# Reshaping a nanobody against a tetratricopeptide repeat protein

The target, a tetratricopeptide repeat protein from Pseudomonadota: MRQVLEKLLQDGKDDALLRFTLGSICLQEADLETALAHVERAIAFDPDYSAAWKLRGAILHKLARFEEAIQVWREGRAVAERKGDLQAAKEIGVFLKRLERQCIAANRND

The starting binder, a 119-residue nanobody (VHH): QVKLQESGGGLVQPGGSLRLSCASSVPLSSLTVMGWYRQAPGKQRELVAGIVSNRIKAYADSVKGRFTISRDDAKNTVFLQMNSLTTEDTAVYYCNALKLPGINAYDYWGQGTQVTVSS

Co-folded model of the target and the binder:
């Protein structure tokens, strides 16, 4: 399926859903920098795309860029709350709290 | 679980037409992207056509103008109309769908249907 979406990009069919979908596929294929570039474009197309903020934080977490993942998930939770997407806000909040606790614990062990 | 079932393959003469069908076990509206791939003996599987929800389509250069992908949401079915067939179109044709129920993508494949273009 990645080939279909990349063909659509080549043909100029660029939008938030296409970029988000490519970001998800690339993350699953462990193509993490490509995944990040795609999801950042998705957010540029639609800054209110709650799922894209969640995905961006997940990619950064997989890259072990934890402070950036925290910042992105804080922003993404705020976006989800403003648009009334309570499910996305709850899911992002769980990921955010867990990562914040991990970062505190890691600092204490240094 | 998404199940995809292809039908409509068979033997056809060069210059002929054939219509493939891919029935989905779930509503097409729950699938992000559907498409057709093909694999000829000794070759890699290649994209034929793809359809993103509602109206956005892609075609391989080798089939543009001859093949048309379409969907019928009421029948949960995606179609591939193949016109002006040549022997180079002989392959197993696979239906493929992507489901995106969150941030995770899931690929589903049919078992394939044989298309043979021969005089």
């Amino acid at each position: 399926m990645r080939q279909v979406l990349e063909k659509l990009l080549q043909d100029g069919k660029d939008d938030a859903l296409l970029r988000f979908t490519l970001g998800s596929i690339c993350l699953q294929e462990a193509d993490l920098e490509t995944a990040l570039a795609h999801v950042e474009r998705a957010i540029a197309f639609d800054p209110d795309y709650s799922a894209a903020w969640k995905l961006r934080g997940a990619i950064l977490h997989k890259l072990a860029r934890f402070e950036e993942a925290i910042q992105v998930w804080r922003e993404g939770r705020a976006v989800a709350e403003r648009k009334g997407d309570l499910q996305a806000a709850k899911e992002i909040g769980v990921f955010l709290k867990r990562l914040e606790r991990q970062c505190i614990a890691a600092n204490r062990n240094d | 679980q998404v199940k995809l079932q292809e039908s409509g393959g068979g033997l056809v003469q060069p210059g002929g037409s054939l219509r493939l069908s891919c029935a989905s076990s779930v509503p097409l509206s729950s699938l992000t992207v559907m498409g057709w791939y093909r694999q000829a003996p000794g070759k890699q599987r290649e994209l034929v056509a793809g359809i993103v929800s509602n109206r956005i389509k892609a075609y391989a250069d080798s089939v543009k103008g001859r093949f048309t992908i379409s969907r019928d949401d009421a029948k949960n079915t995606v179609f591939l109309q193949m016109n002006s067939l040549t022997t180079e179109d002989t392959a197993v044709y696979y239906c493929n769908a992507l489901k995106l129920p969150g941030i995770n993508a899931y690929d589903y494949w049919g078992q394939g249907t044989q298309v043979t273009v021969s005089s």

The site is mostly helical. It includes the target's N-terminal stretch from M1 to L8, loop residues K13 and D15, a helix running through L17, F20, T21, S24, I25 and Q28, and a patch around K54 and L55. Numbering is sequential along each chain, with no antibody scheme applied.

All structures and binding effects here are computed and would need testing in the laboratory. Every change is made in the binder, and each variant is compared with the reference, the best design up to that point.

## 1. T32S, V33W and D107W

In CDR1, T32 grazes target T21, and V33 rests against target M1 and L5. D107 in CDR3 just reaches target M1. In which direction does binding move with T32S, V33W and D107W?

Prediction: Sharply downward, with no reliable pose, so the starting design remains the reference. Two tryptophans may crowd the target's N-terminus, though no single change can be blamed.

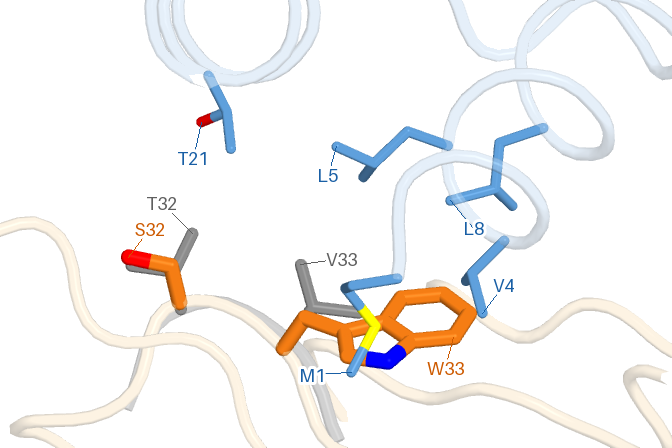
V33W and T32S laid onto the reference pose near target M1, L5 and T21, with old side chains gray, new ones orange and target residues blue. Throughout, dashed lines are the polar contacts of just the one model drawn; the text follows the consensus of the predictions, so the two can differ.

## 2. K57T, N96D and L98E

K57 in CDR2 brushes target L8. In CDR3, N96 lies against target M1, and L98 against target M1 and I25. Is K57T with N96D and L98E a gain-of-binding variant?

Prediction: No, it loses heavily and finds no convincing placement. Burying two carboxylates against methionine and isoleucine is plausibly costly, since charged groups must give up their water.

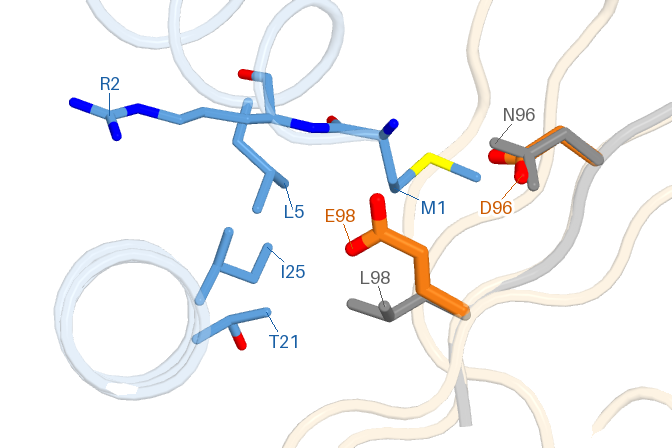
L98E and N96D overlaid on the reference pose by target M1 and I25.

## 3. L31F, K57I and A97V

L31 in CDR1 has no steady target contact, K57 skims target L8, and A97 in CDR3 skims target M1. Are L31F, K57I and A97V likely to reinforce the interaction?

Prediction: Yes, likely reinforced, and all three carry forward. The new side chains touch the target no more than the old ones. Elsewhere, binder Y37 gains packing on target Q3, binder L47 a backbone hydrogen bond to it, and binder V52 contact with target L5. The benefit may be indirect, through how the binder sits.

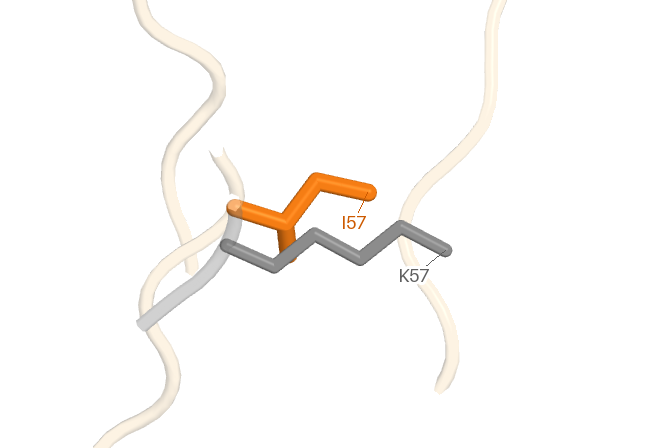
K57I, with no target residue near enough to draw.

## 4. L98A

Binder L98 nestles against target M1 and I25. Does L98A hurt or help binding?

Prediction: It hurts badly, leaving no dependable pose. This change stands alone, so the loss belongs to position 98. Alanine is probably too short to fill the hydrophobic space between those target residues.

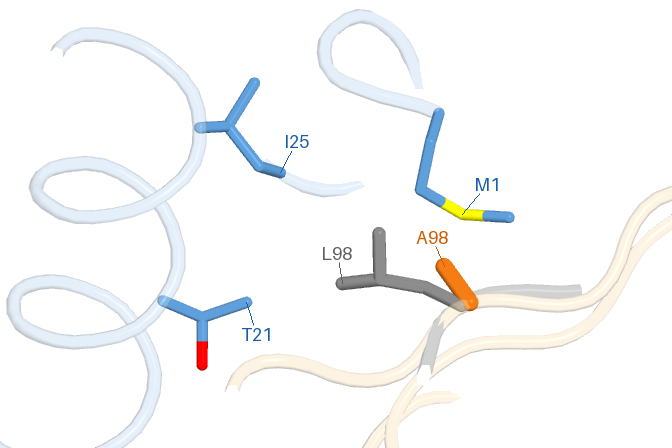
L98A overlaid on the reference pose beside target M1, T21 and I25.

## 5. Y59F and Y106G

Y59 in CDR2 lightly touches target K7, and Y106 in CDR3 lightly touches target Q28. Do Y59F and Y106G help or hurt?

Prediction: They hurt greatly, and the complex cannot be modelled with confidence. Such faint contacts do not explain the loss. Replacing a ring with flexible glycine might loosen CDR3.

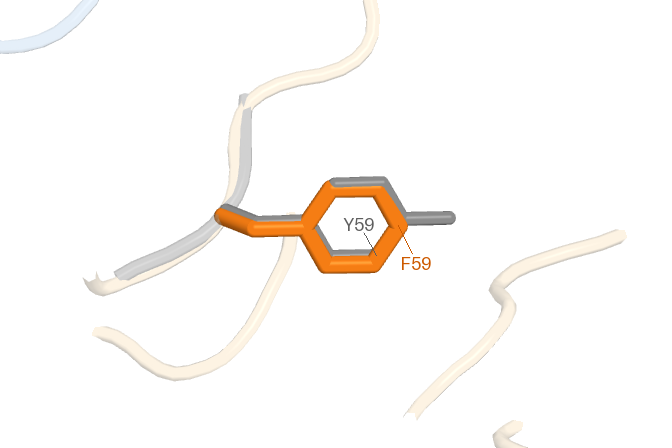
Y59F overlaid on the reference pose, with no target residue in drawing range.

## 6. A105P and D107E

In CDR3, A105 makes a backbone hydrogen bond to target S24 and leans on target I25, while D107 grazes target Q28. Is A105P with D107E affinity-enhancing, affinity-reducing or neutral?

Prediction: Affinity-enhancing, and both changes join the reference. P105 lies against target S24, I25 and Q28, with a backbone hydrogen bond to Q28. E107 hydrogen-bonds to the backbone of target M1, although binder I103 loses its bond to target S24. Proline may stiffen the loop while the longer glutamate adds reach, but their shares cannot be separated.

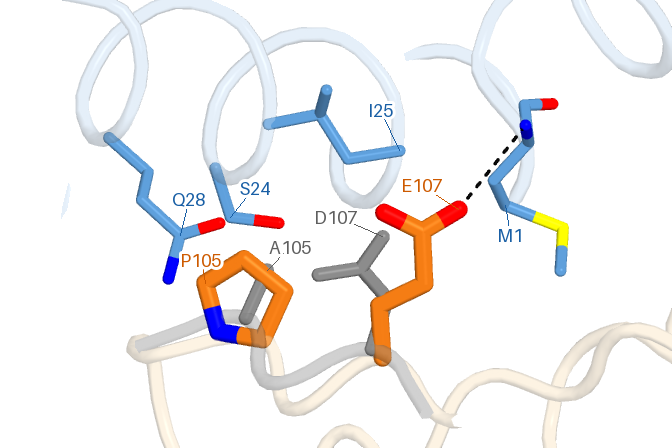
A105P and D107E with target M1, S24, I25 and Q28.

## 7. I56L

In the reference, I56 in CDR2 sits against target L8. Which way does I56L shift binding?

Prediction: Upward, and the change is kept. L56 contacts both L8 and K13 of the target. Leucine branches farther from the backbone than isoleucine, which may suit the nonpolar stem of that lysine.

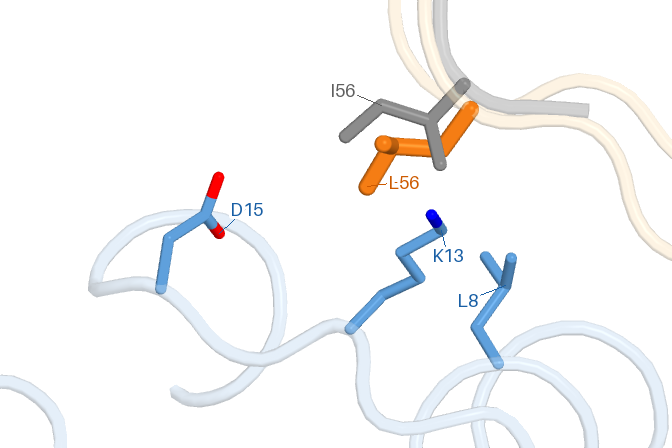
I56L beside target L8, K13 and D15.

## 8. Y59W and L98F

Binder Y59 skims target K7, and L98 now rests on target M1. Should Y59W with L98F count as gaining binding?

Prediction: No, it loses binding. W59 remains peripheral, while F98 reaches target M1, T21 and I25. Contacts form elsewhere, including binder N54 with target D15 and L17, but binder Y37 loses target V4, and binder V52 loses target L5 and L8. The larger rings may shift the binder off its seat.

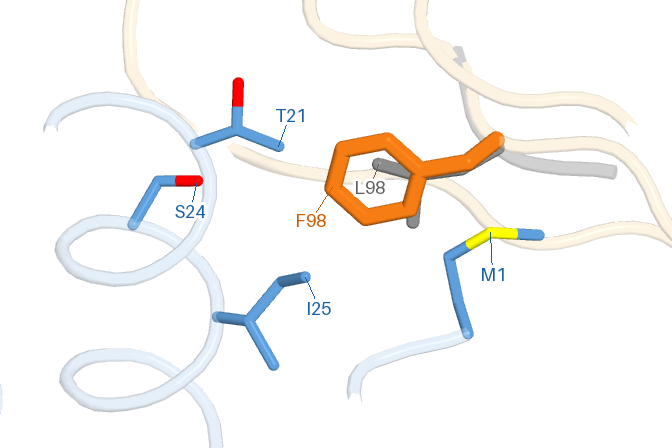
L98F among target M1, T21, S24 and I25.

## 9. G50V, S53V and L56W

In CDR2, G50 brushes target V4, S53 brushes target L17, and L56 covers target L8 and K13. Is the interaction strengthened by G50V, S53V and L56W?

Prediction: No, likely left as is, and the reference stands. V50 packs against target V4, V53 stays marginal, and W56 trades target L8 for D15 and L18 while keeping K13. Binder Y37 and L47 lose packing and a hydrogen bond, respectively, at target Q3, so gains and losses may cancel.

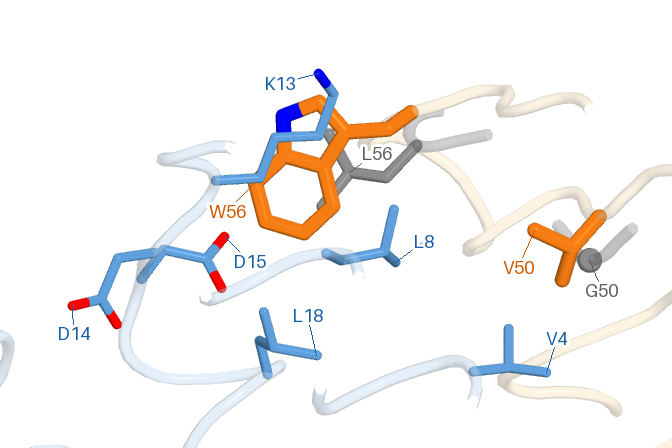
L56W and G50V near target V4, L8, K13, D15 and L18.

## 10. G50Y, Y59L and I103E

Binder G50 and Y59 only just meet target V4 and K7, respectively. I103 in CDR3 tucks against target F20, K54 and L55. Say whether G50Y, Y59L and I103E hurt or help.

Prediction: They hurt severely, and no trustworthy pose emerges. Glutamate seems ill suited to this largely nonpolar patch despite the lysine, and tyrosine may not fit at position 50.

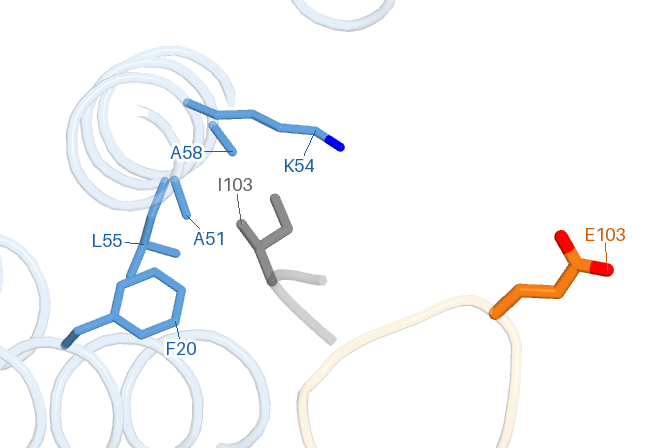
I103E overlaid on the reference pose near target F20, K54 and L55.

## 11. Y59K and P105S

Binder Y59 grazes target K7, while P105 lies along target S24, I25 and Q28. Do Y59K and P105S help or hurt?

Prediction: They hurt a great deal. S105 keeps the backbone hydrogen bond to target Q28 but none of proline's packing. Binder I103 regains its bond to target S24 yet leaves target F20. Lost nonpolar contact may matter, as may placing K59 near another positive charge, target K7.

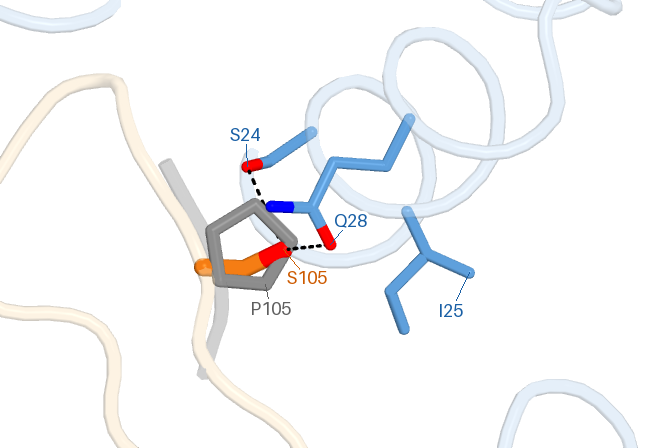
P105S with target S24, I25 and Q28.

## 12. V33P and N96D

Binder V33 now contacts target M1 and V4, and N96 contacts target M1. How should V33P with N96D be classified for affinity?

Prediction: Strongly affinity-reducing. P33 touches target M1 and L5, D96 stays on target M1, and binder L47 loses target K7. These modest shifts hardly explain the drop. Proline may distort the strand, or aspartate may bury a charge.

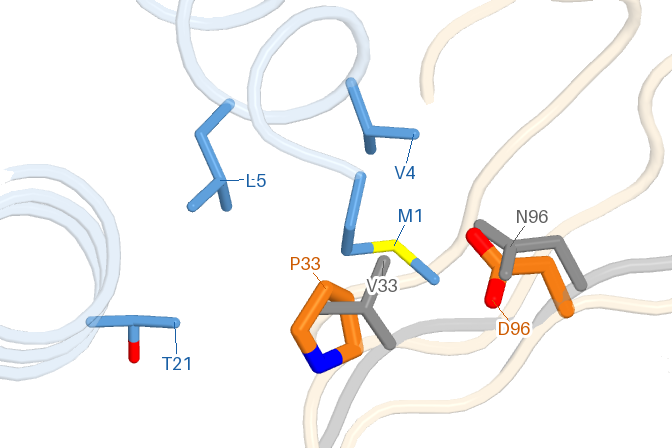
V33P and N96D near target M1, V4, L5 and T21.

## 13. A58F and I103V

A58 in CDR2 fits against target K7 and L8, and I103 against target F20, K54 and L55. Where does binding go with A58F and I103V?

Prediction: Steeply downward, without a credible pose. Phenylalanine may overfill a tight spot, valine may underfill its patch, or both.

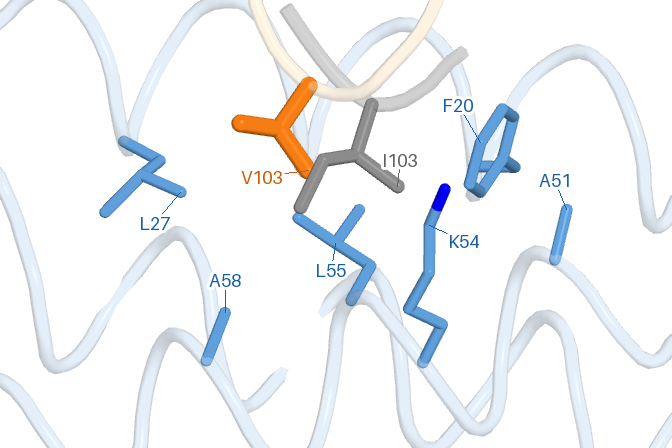
I103V overlaid on the reference pose by target F20, K54 and L55.

## 14. I57K and V97A

Binder I57 skims target L8, and V97 skims target M1. Does restoring the starting residues with I57K and V97A gain binding?

Prediction: No, binding is about neutral, and the reference keeps I57 and V97. Both positions remain marginal, though binder Y37 loses packing on target Q3 and V4, and binder V52 on target L5. This hints that L31F mattered in variant 3, but it is not tested alone.

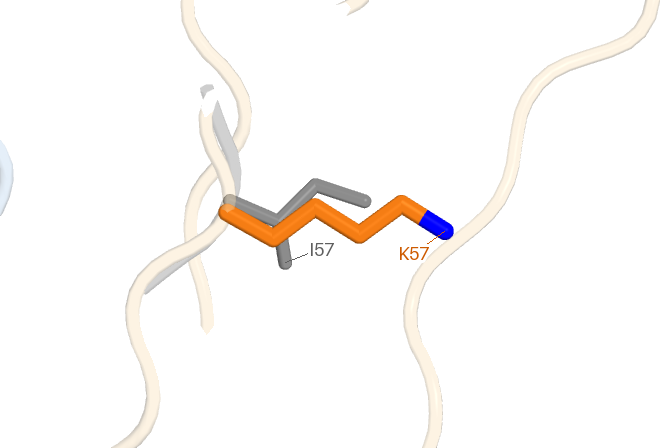
I57K, with no target residue close enough to show.

## 15. R55G and N104R

R55 in CDR2 forms a salt bridge with target D15, while N104 in CDR3 has no lasting target contact. Are R55G and N104R likely to reinforce the interaction?

Prediction: Yes, and both carry forward. G55 has no steady contact, and R104 merely brushes target Q28. However, binder N54 now hydrogen-bonds to target D15 and rests on target L17, and binder L56 adds target L18, while binder V52 leaves target L5 and L8. Glycine may let CDR2 settle differently, though either change could be responsible.

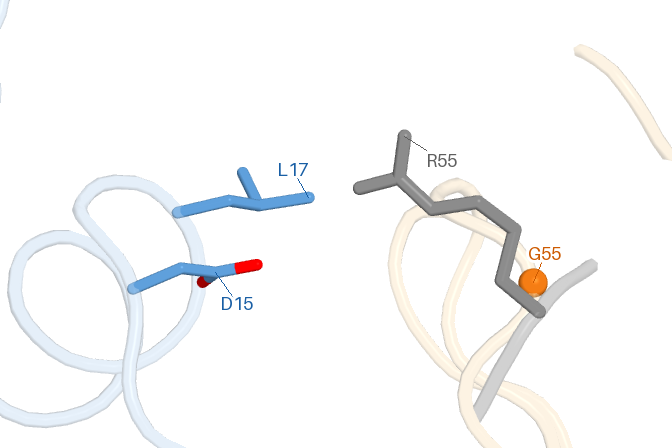
R55G near target D15 and L17.

## 16. G50N

Binder G50 makes only glancing contact with target V4. Does G50N hurt or help binding?

Prediction: It hurts markedly. N50 just reaches target M1 and V4. Binder V33 loses target V4, Y37 loses packing on target Q3, and L47 loses its hydrogen bond there. Valine is tolerated alongside other changes in variant 9, with the same contacts lost, so a polar amide in nonpolar surroundings may be the greater problem.

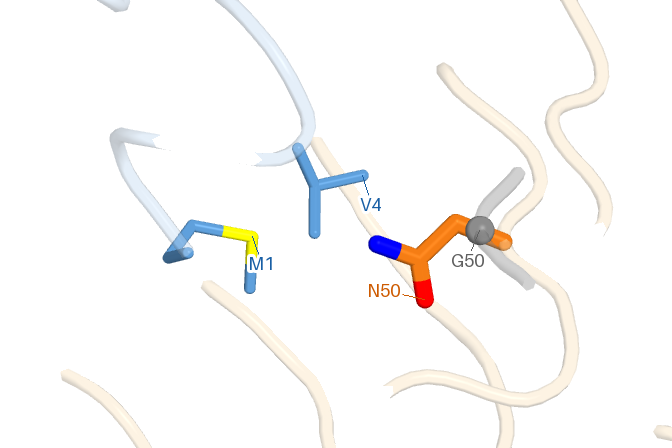
G50N beside target M1 and V4.

## 17. G35R and R104S

G35 in CDR1 grazes target M1, and R104 grazes target Q28. Do G35R and R104S help or hurt?

Prediction: They hurt substantially, with the binder's placement left uncertain. A long, charged arginine may obstruct the space for target M1, though losing R104 could contribute.

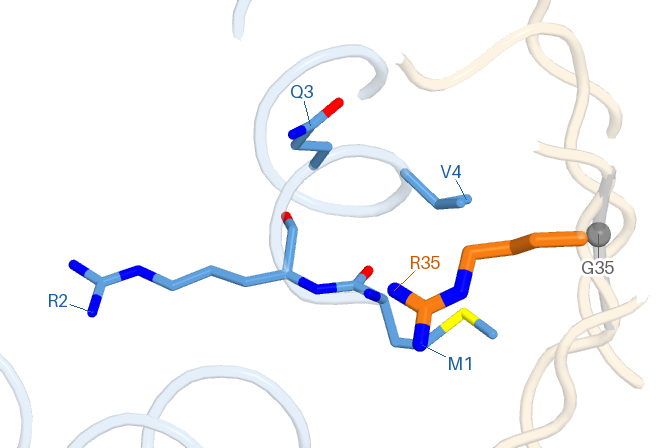
G35R overlaid on the reference pose near target M1, R2, Q3 and V4.

## 18. V33H and G35N

Binder V33 presses against target M1 and V4, with G35 at the edge of that methionine. Is V33H with G35N affinity-enhancing, affinity-reducing or neutral?

Prediction: Heavily affinity-reducing, with no reliable pose. Both replacements are larger and more polar, probably a poor match for this hydrophobic spot.

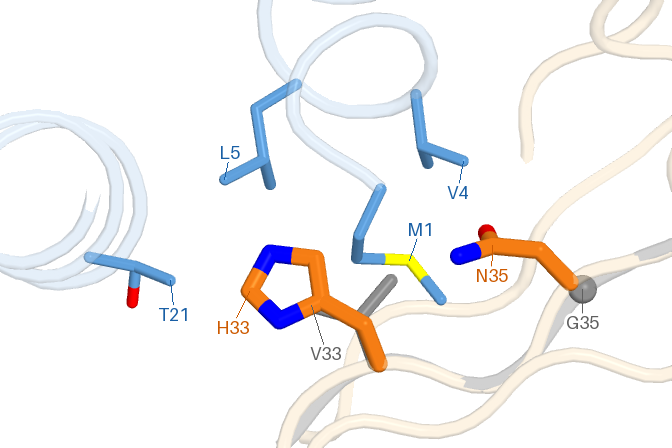
V33H and G35N overlaid on the reference pose by target M1, V4 and L5.

## 19. S30N and V97A

S30 in CDR1 has no steady target contact, and V97 brushes target M1. In which direction do S30N and V97A move binding?

Prediction: No real directional change, so the reference stays. N30 remains off the interface and A97 marginal, while binder T32 gains contact with target L17. Neither changed side chain appears to carry much of the interface.

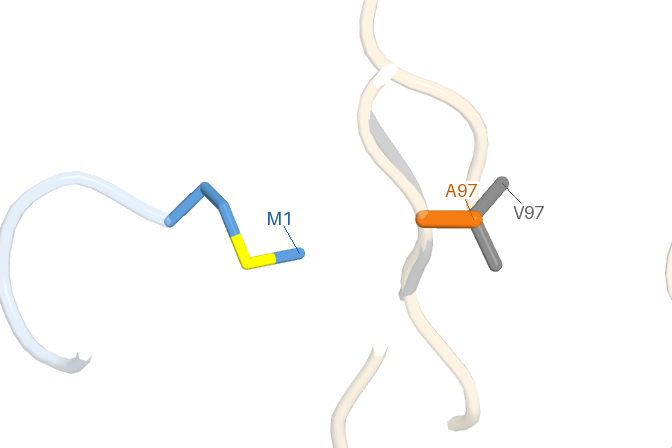
V97A beside target M1.

## The resulting design

The best design is variant 15, which carries L31F, R55G, I56L, K57I, A97V, N104R, A105P and D107E. It has a confidently modelled interface and is predicted to bind far better than the start.

Its sequence: QVKLQESGGGLVQPGGSLRLSCASSVPLSSFTVMGWYRQAPGKQRELVAGIVSNGLIAYADSVKGRFTISRDDAKNTVFLQMNSLTTEDTAVYYCNVLKLPGIRPYEYWGQGTQVTVSS

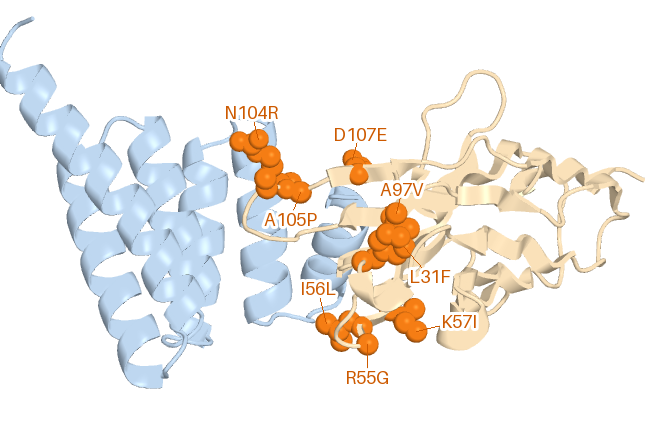
The whole final complex, with the target pale blue, the binder pale orange and side chains that differ from the start as orange spheres.

## What does this target want from a binder?

The predictions favor a snug, mostly nonpolar seat for target M1 and V4. Binder V33, Y37, L47, N96 and L98 line it, while Y37 and E107 hydrogen-bond to the backbone of target M1. Leucine fares best at position 98, and glycines at 35 and 50 leave room.

Along the target's helices, they favor hydrophobic CDR3 side chains: L100 on target F20 and T21, I103 on target F20, K54 and L55, and P105 on target S24, I25 and Q28. In CDR2, they favor leucine at 56 and a small residue at 58 against target L8. Polar partners complete the edge, with binder N54 bonding to target D15 and binder D61 forming a salt bridge with target K7.

The clearest things to avoid are shrinking L98 to alanine and putting asparagine at 50, each predicted to be very costly alone. Evidence from combined changes also cautions against charge at 96, 98 or 103, bulk at 33, 35 or 58, and replacing Y59 or P105.